Fitting a nanobody to a LuxR family regulator from Bellilinea

A glutamate stood out as the only acidic side chain in the helical part of this binding site, among leucine, valine, tyrosine and methionine neighbors and a pair of basic residues. The site, which also took in the start of the chain and a short loop, belonged to a LuxR family transcriptional regulator from Bellilinea, and the binder was a nanobody. All structures and changes in binding described here came from computer prediction, and none was measured at the bench.

Target sequence: MKMELTHRERQIMELLCEGKTHHQIALDLKISPKTVESYLTRLYRKLGVHNRSSAVAVYCVEMNRKEF

Starting nanobody: QVQLVESGGGSVQAGGSLRLSCAASGSTDDIVAMGWFRQAPGKEREGVAALYIVLSNTYYANSVKGRFTVSLDNAKNTVYLQMNSLKPEDTALYYCAAREEYSSDFLNPKYYAYWGQGTQVTVSA

Predicted starting complex, target first:
């Protein structure tokens, strides 16, 4: 079954929720944009979604419910 | 491709506790959520509790909040339902279910692709 998100994966999801682009995320985390894309491919699979807008909706919604 | 086997059902008196287990086997790497559902005779199957695995979020029907706890042992591919303070109205056939895609409604049985055979829980007054 799926494993929990890693620290780096959580960092990337938080930046996506802030509306940052792949390039802005790459700059913030000091990694390449290609590395960001590799993380996102794995992240979408872990979340059970197929694209950025679904991933953001899932993460931001579910994290808000968890903090509630 | 995914087989689910429930166990732990039985008969208890009101106020008692039971722990259900659901072992998942087969192609389990893509399972993103697991849930517990129940059906009493003459009633519709209803969601009881569910777990969204990657974020460890849990979801409960209002009728069981504070009494039931869903949990996962990922190393054993097994989900549990701890049922405390059981009431006669909890009497039902309890099913484990699993799904491979996200949906915001974790307690809706139509979004679950894999189902176990069910285990009976009977709570006497």
């Amino acid at each position: 079954m799926k494993m929990e998100l890693t620290h780096r994966e959580r960092q990337i999801m938080e930046l996506l929720c802030e509306g940052k682009t792949h390039h802005q995320i790459a700059l913030d985390l000091k990694i390449s944009p290609k590395t960001v894309e590799s993380y996102l491919t794995r992240l979408y699979r872990k979340l059970g979604v197929h694209n950025r807008s679904s991933a953001v909706a899932v993460y931001c919604v579910e994290m808000n419910r968890k903090e509630f | 491709q995914v087989q689910l086997v429930e166990s732990g059902g039985g008969s208890v008196q009101a106020g008692g506790s039971l722990r259900l287990s659901c072992a998942a086997s087969g192609s389990t790497d893509d399972i993103v959520a697991m849930g517990w559902f129940r059906q009493a005779p003459g009633k519709e199957r209803e969601g009881v509790a569910a777990l969204y695995i990657v974020l460890s979020n849990t979801y409960y029907a209002n009728s069981v909040k504070g009494r039931f706890t869903v949990s996962l042992d990922n190393a054993k591919n097994t989900v549990y339902l701890q049922m405390n303070s059981l009431k006669p109205e909890d009497t039902a056939l309890y099913y484990c279910a699993a799904r491979e895609e996200y949906s915001s409604d974790f307690l809706n049985p139509k979004y679950y692709a894999y189902w176990g055979q069910g285990t009976q829980v009977t709570v006497s007054a």

Residues were numbered sequentially along each chain, without an antibody numbering scheme. In the starting model, the nanobody's CDR1 and nearby framework gathered around target M1 and K2. In CDR2, Y52 hydrogen-bonded to the backbone of target L47, while V54 and L55 lay against target L5. From CDR3, Y102 paired its backbone with target G48 and hydrogen-bonded to the glutamate, E62. Each variant was made from the best design so far, called the template, and compared with it. All edits were in the nanobody.

The first variant, L55->F + N57->K + S104->K, improved predicted binding. In CDR2, L55 had touched target L5, Y59 and E62, whereas F55 settled against L47, Y59 and M63, a largely hydrophobic patch suited to an aromatic ring. N57 had hydrogen-bonded to target E62, and K57 made no lasting contact. In CDR3, S104 had only grazed target R65, but the longer, positive K104 formed a salt bridge with E62. This comparison could not apportion the credit, and all three edits passed into the template.

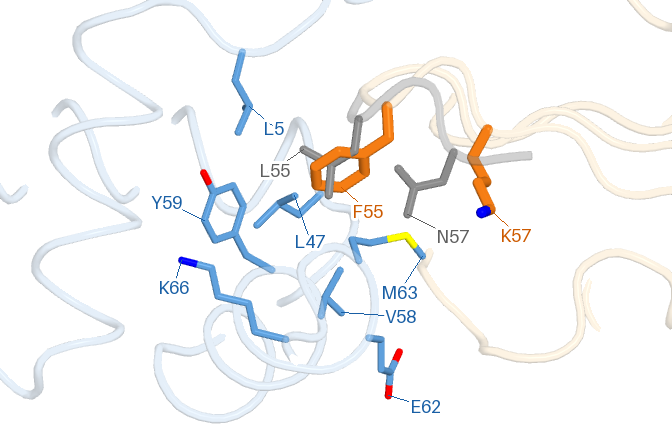
L55->F + N57->K, with old side chains in gray, new ones in orange and target residues, including L47, Y59, E62 and M63, in blue. The close-ups each come from a single predicted structure, whose polar contacts are dashed; only those that persist from model to model count as bonds in the text.

With I31->V + S56->I + Y102->H, the nanobody was predicted to bind far worse. In the template, I31 of CDR1 rested on target M1, S56 of CDR2 hydrogen-bonded to E4, and Y102 reached G48, V58 and E62. The variant could not be placed reliably on the target, so its contacts were unknown. Lost hydrogen bonds were a plausible cause, but no single edit could be blamed.

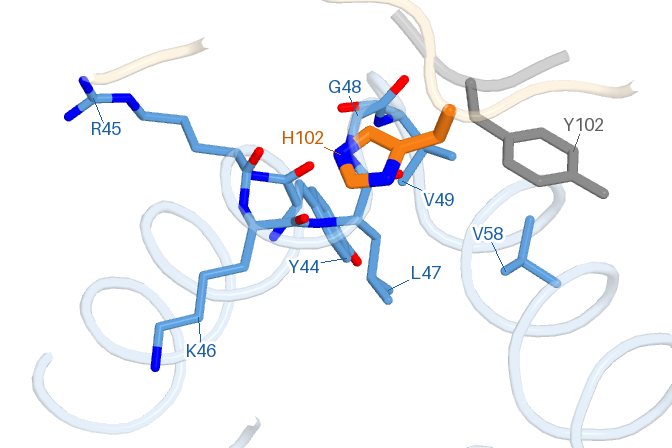
Y102->H laid onto the template's pose, near target L47, G48, V49 and V58.

Y52->I alone greatly reduced predicted binding. The tyrosine had lain against target L47, V58 and M63 while bonding to the L47 backbone. Isoleucine, shorter and without a hydroxyl, held none of these contacts. The nanobody shifted, and its D30 lost a salt bridge with target R45, suggesting that Y52 helped to position the whole binder.

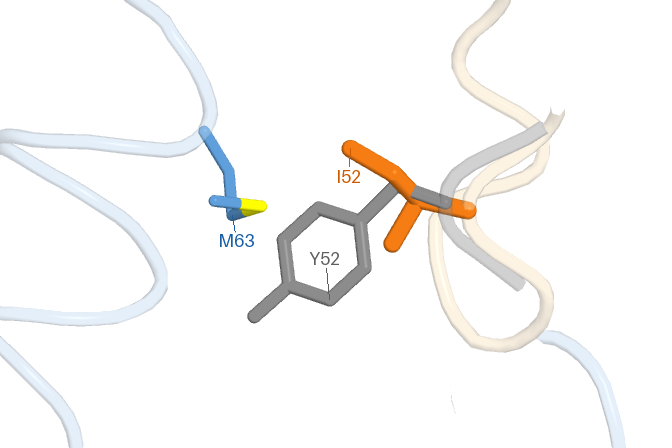
Y52->I near target M63, with the old binder laid onto the new pose.

Restoring serine by K104->S left predicted binding essentially unchanged. The salt bridge to target E62 disappeared, and the serine scarcely reached that residue. The charge pair apparently added little to this template, perhaps because water competes well for exposed charges. The template kept K104.

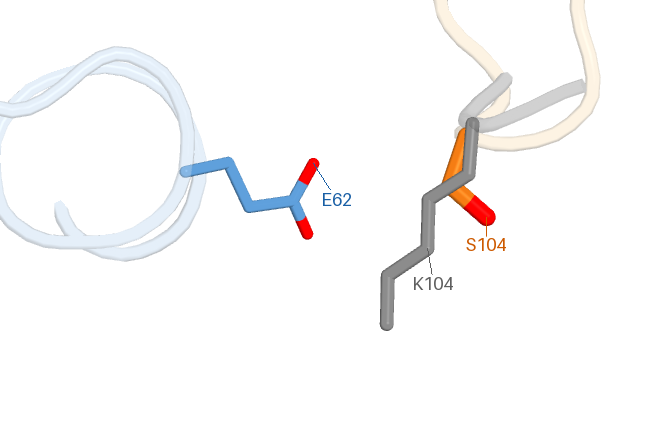
K104->S beside target E62.

Y102->M was predicted to weaken binding severely. Methionine preserved the backbone hydrogen bond with target G48 and the packing on G48 and V58, and it also touched V49. It could not, however, replace the tyrosine's hydrogen bond to E62. Hydrophobic contact alone therefore seemed insufficient here, although the loss of the rigid ring may also have mattered.

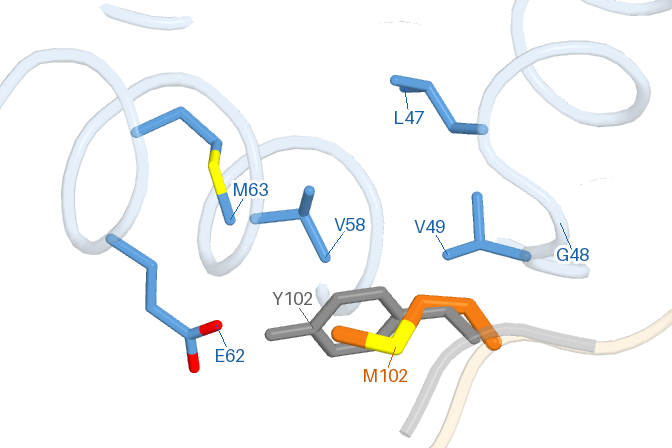
Y102->M among target G48, V49, V58 and E62.

After K104->G, predicted binding was about the same. Glycine gave up both the packing and the salt bridge with target E62, again implying that this template depended little on the lysine. The edit was not carried forward.

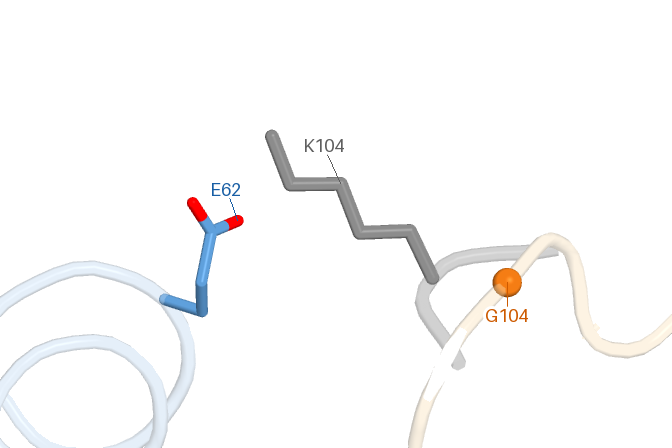
K104->G beside target E62.

The CDR1 edit A33->S was predicted to strengthen binding. Neither alanine nor serine made a persistent contact with the target, so the contacts did not explain the gain. The added hydroxyl may have influenced the shape of the loop, but that was conjecture. S33 joined the template.

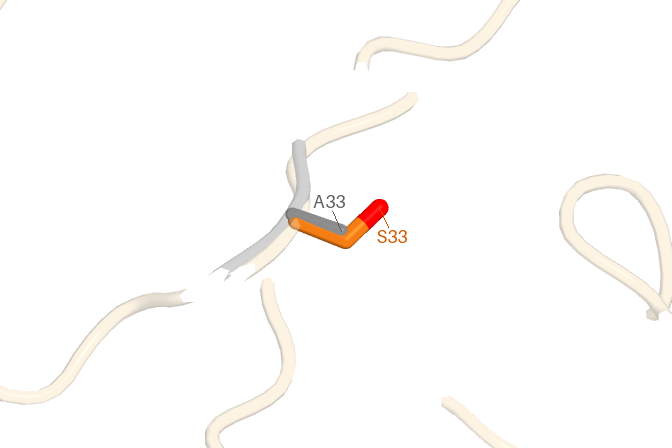
A33->S, with no target residue close enough to be drawn.

I31->Q made no appreciable difference to predicted binding. In the updated template, I31 had no stable target contact, and glutamine only brushed target K2, while nanobody D29 gained a hydrogen bond to the M1 backbone. Position 31 appeared to tolerate a polar side chain without profiting from it, and isoleucine stayed.

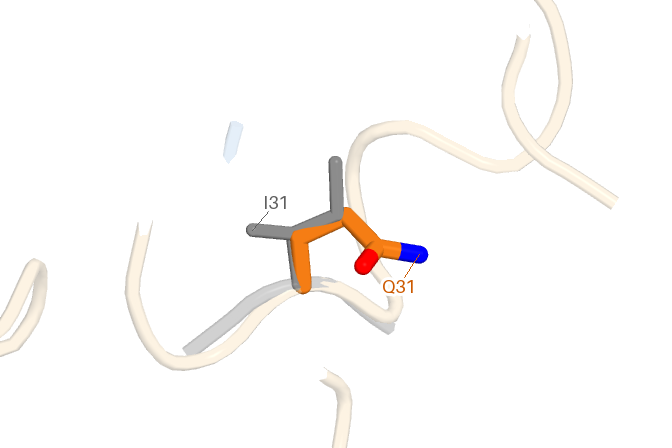
I31->Q, with no target residue near enough to appear.

The combination D29->E + Y52->I + Y59->V sharply reduced predicted binding. Nanobody D29 had only skimmed target M1 and K2, and the nanobody's own Y59, in CDR2, had hardly touched target M63. Y52, by contrast, had bonded to the L47 backbone and packed against V58 and M63. No dependable binding arrangement emerged for the variant. Since Y52->I had been damaging alone, it was the likeliest cause, and the effects of the other edits remained unknown.

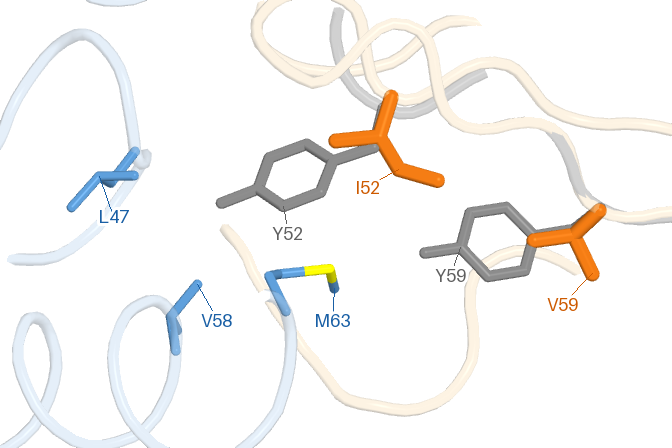
Y52->I + Y59->V laid onto the template's pose, near target L47, V58 and M63.

For M34->N + S56->A + Y102->Q, predicted binding was much poorer. M34 of CDR1 had packed against target M1, S56 had by now only a marginal contact with E4, and Y102 had held G48, V58 and E62. The modelled variant found no convincing position on the target. Removing Y102 could have accounted for this, but so might putting a small polar side chain beside the hydrophobic M1.

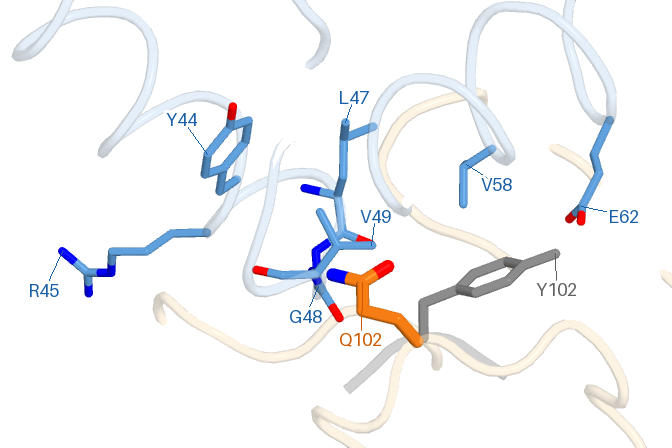
Y102->Q laid onto the template's pose, near target G48, V58 and E62.

K104->G was then repeated on the template containing S33, and predicted binding was reduced. Here the lysine packed against target E62 without a salt bridge, and glycine lost that contact. The contacts did not reveal why the same edit had been neutral earlier. The value of K104 seemed to depend on the surrounding design, and it was retained.

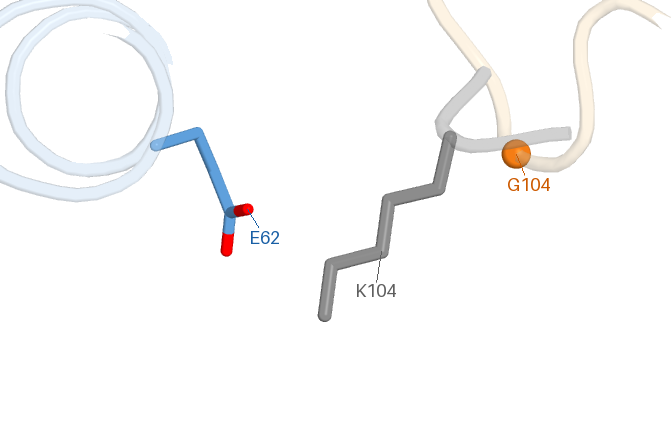
K104->G in the S33 template, beside target E62.

With I53->L in CDR2, the nanobody was predicted to bind better. Isoleucine had touched target M1, whereas leucine touched both M1 and K2. Nanobody T28, D29 and F55 gained packing on target M1, M3 and L5 respectively, while framework residues L72 and N74 lost theirs on M1. Leucine branches one carbon farther from the backbone than isoleucine, and that shape may have fitted the start of the target chain more comfortably. L53 entered the template.

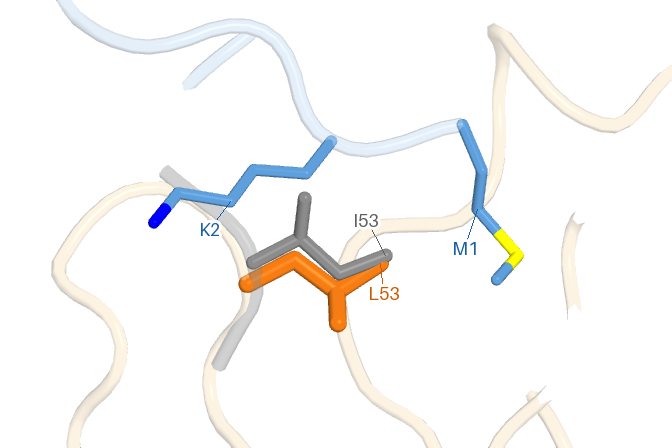
I53->L against target M1 and K2.

L53->I + R99->M + A113->D was predicted to weaken binding. Positions 99 and 113, in CDR3, had no regular target contact before or after. Isoleucine still touched target M1 and K2, but the contacts of nanobody T28 with M1, D29 with M3 and V32 with L47 were lost. This agreed with a preference for leucine at 53, although the two changes of charge could have contributed.

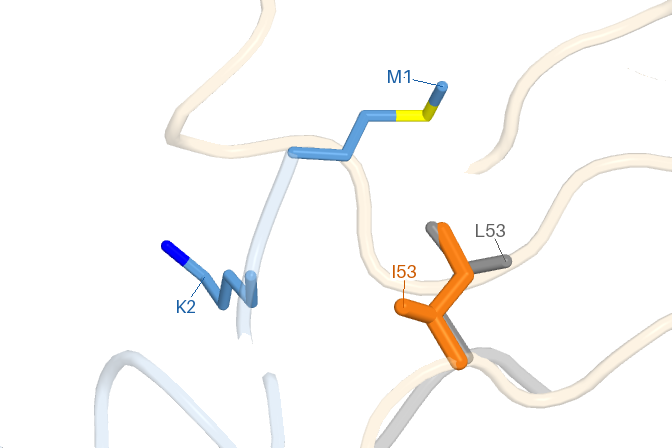
L53->I against target M1 and K2.

When Y102->M was made in the L53 template, predicted binding fell steeply. As before, methionine kept the backbone pairing with target G48 and packed on V49 and V58, but offered no hydrogen bond to E62. Nanobody V32 also lost contact with target L47, and N77 its bond to the M1 backbone. The repeated result strengthened the inference that this position needed tyrosine's ring, its hydroxyl or both.

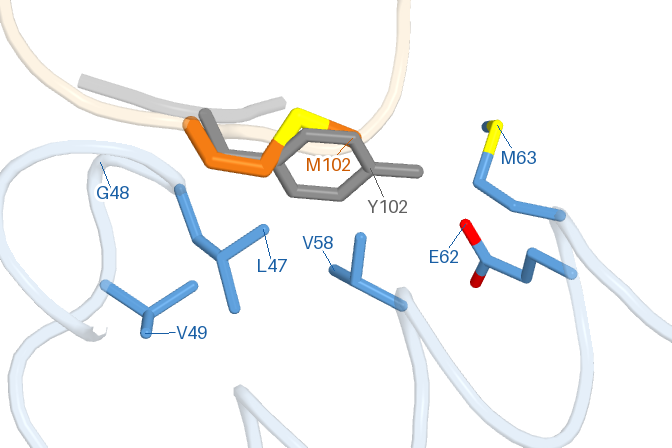
Y102->M in the L53 template, among target G48, V49, V58 and E62.

Y52->L gave a variant predicted to bind far worse. It had no reliable placement, so new contacts could not be read. Like isoleucine, leucine was hydrophobic but probably too short to span target L47, V58 and M63, and it had no hydroxyl to offer the L47 backbone.

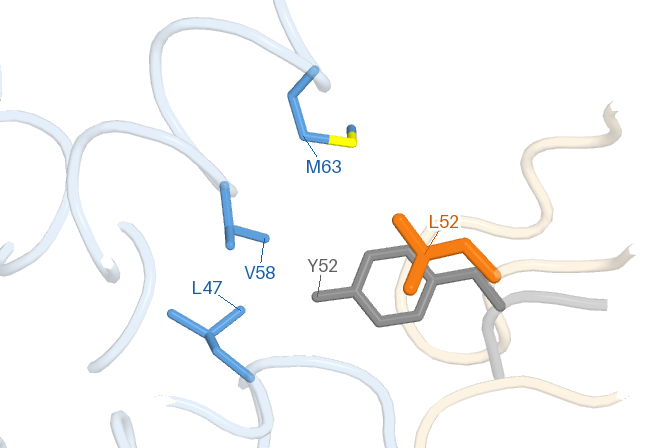
Y52->L near target L47, V58 and M63.

V32->D + Y52->F + F55->I brought a large reduction in predicted binding. V32 of CDR1 had packed on target L47 and G48, but the charged aspartate merely grazed K2. F52 kept a ring against target V58 and touched E62, yet lost the bond to the L47 backbone. I55 left target L5 and L47, lying against Y59, E62 and M63 with a backbone hydrogen bond to R10. The nanobody moved, and its D30 parted from target R45. All three positions had let go of L47, which suggested that this residue was central, though the hydroxyl of Y52 had not been tested in isolation.

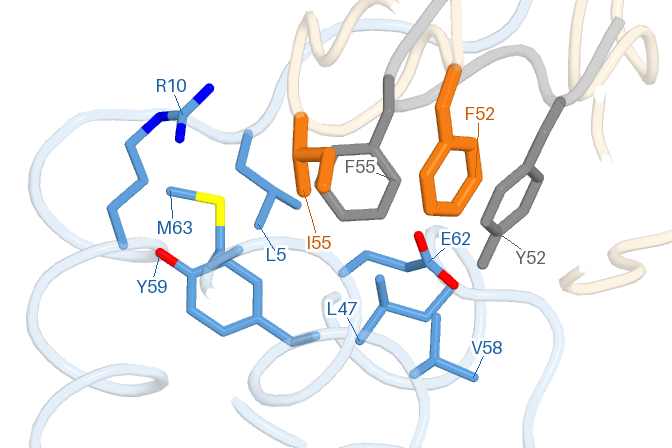
F55->I + Y52->F among target L5, R10, L47, V58, Y59, E62 and M63.

Predicted binding was reduced by the reversion F55->L. Leucine held on to target Y59 and M63 but no longer reached L5 or L47, and a new contact between nanobody V54 and L47 evidently did not compensate. The larger ring seemed to bridge the hydrophobic patch better, supporting a role for F55 in the first variant's gain.

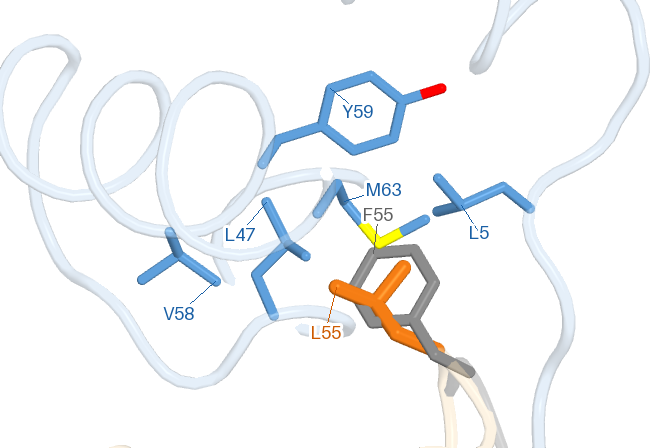
F55->L among target L5, L47, Y59 and M63.

Y52->V was predicted to weaken binding greatly. Valine touched only target M63, giving up V58 and both the packing and the hydrogen bond at L47. Nanobody D29 and V54 made new contacts with the start of the target chain, but the salt bridge from D30 to target R45 was lost. As with isoleucine and leucine, a smaller aliphatic side chain appeared unable to do the tyrosine's work.

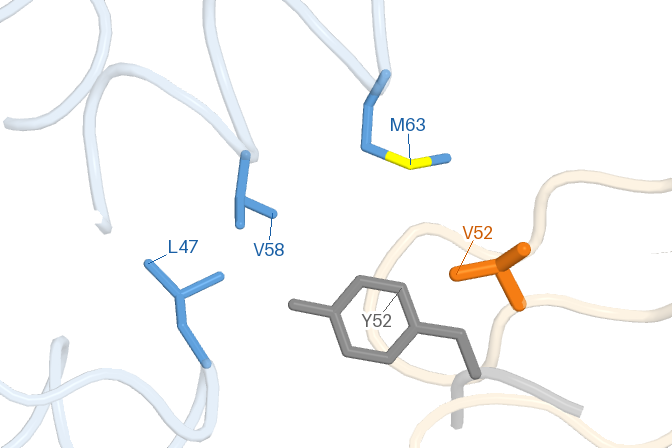
Y52->V near target L47, V58 and M63.

The best design was therefore the template carrying A33->S + I53->L + L55->F + N57->K + S104->K. It was predicted to bind far better than the starting nanobody, and its interface was modelled with confidence.

Final nanobody: QVQLVESGGGSVQAGGSLRLSCAASGSTDDIVSMGWFRQAPGKEREGVAALYLVFSKTYYANSVKGRFTVSLDNAKNTVYLQMNSLKPEDTALYYCAAREEYSKDFLNPKYYAYWGQGTQVTVSA

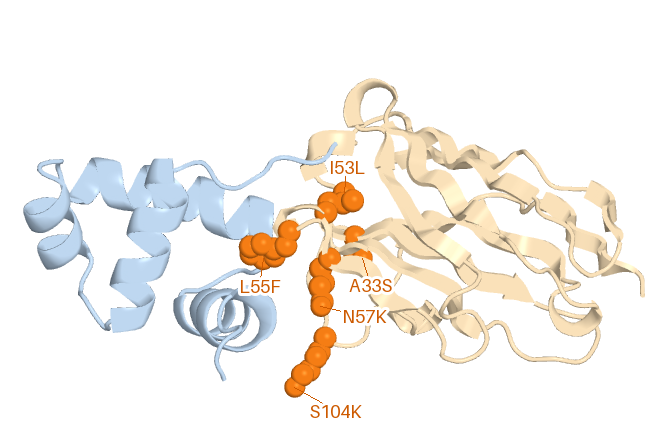
The final complex, with the target in pale blue, the nanobody in pale orange and the side chains that differ from the start as orange spheres.

Taken together, the predictions favored a binder with two tyrosines, each combining ring packing with a hydrogen bond. Nanobody Y52 covered target L47, V58 and M63 and bonded to the L47 backbone, while Y102 lay on G48 and V58 and bonded to E62. Around them, phenylalanine was preferred to leucine at 55, spanning target L5, L47, Y59 and M63, and leucine to isoleucine at 53, against M1 and K2. Serine was favored at 33 for reasons the contacts left open, lysine at 104 helped only in one setting, and position 31 accepted glutamine. Nanobody V32 on target L47, M34 on M1 and the salt bridge from D30 to R45 also belonged to the favored arrangement, though none was tested alone. The clearest things to avoid were aliphatic replacements for either tyrosine and combinations of edits that drew the binder away from target L47.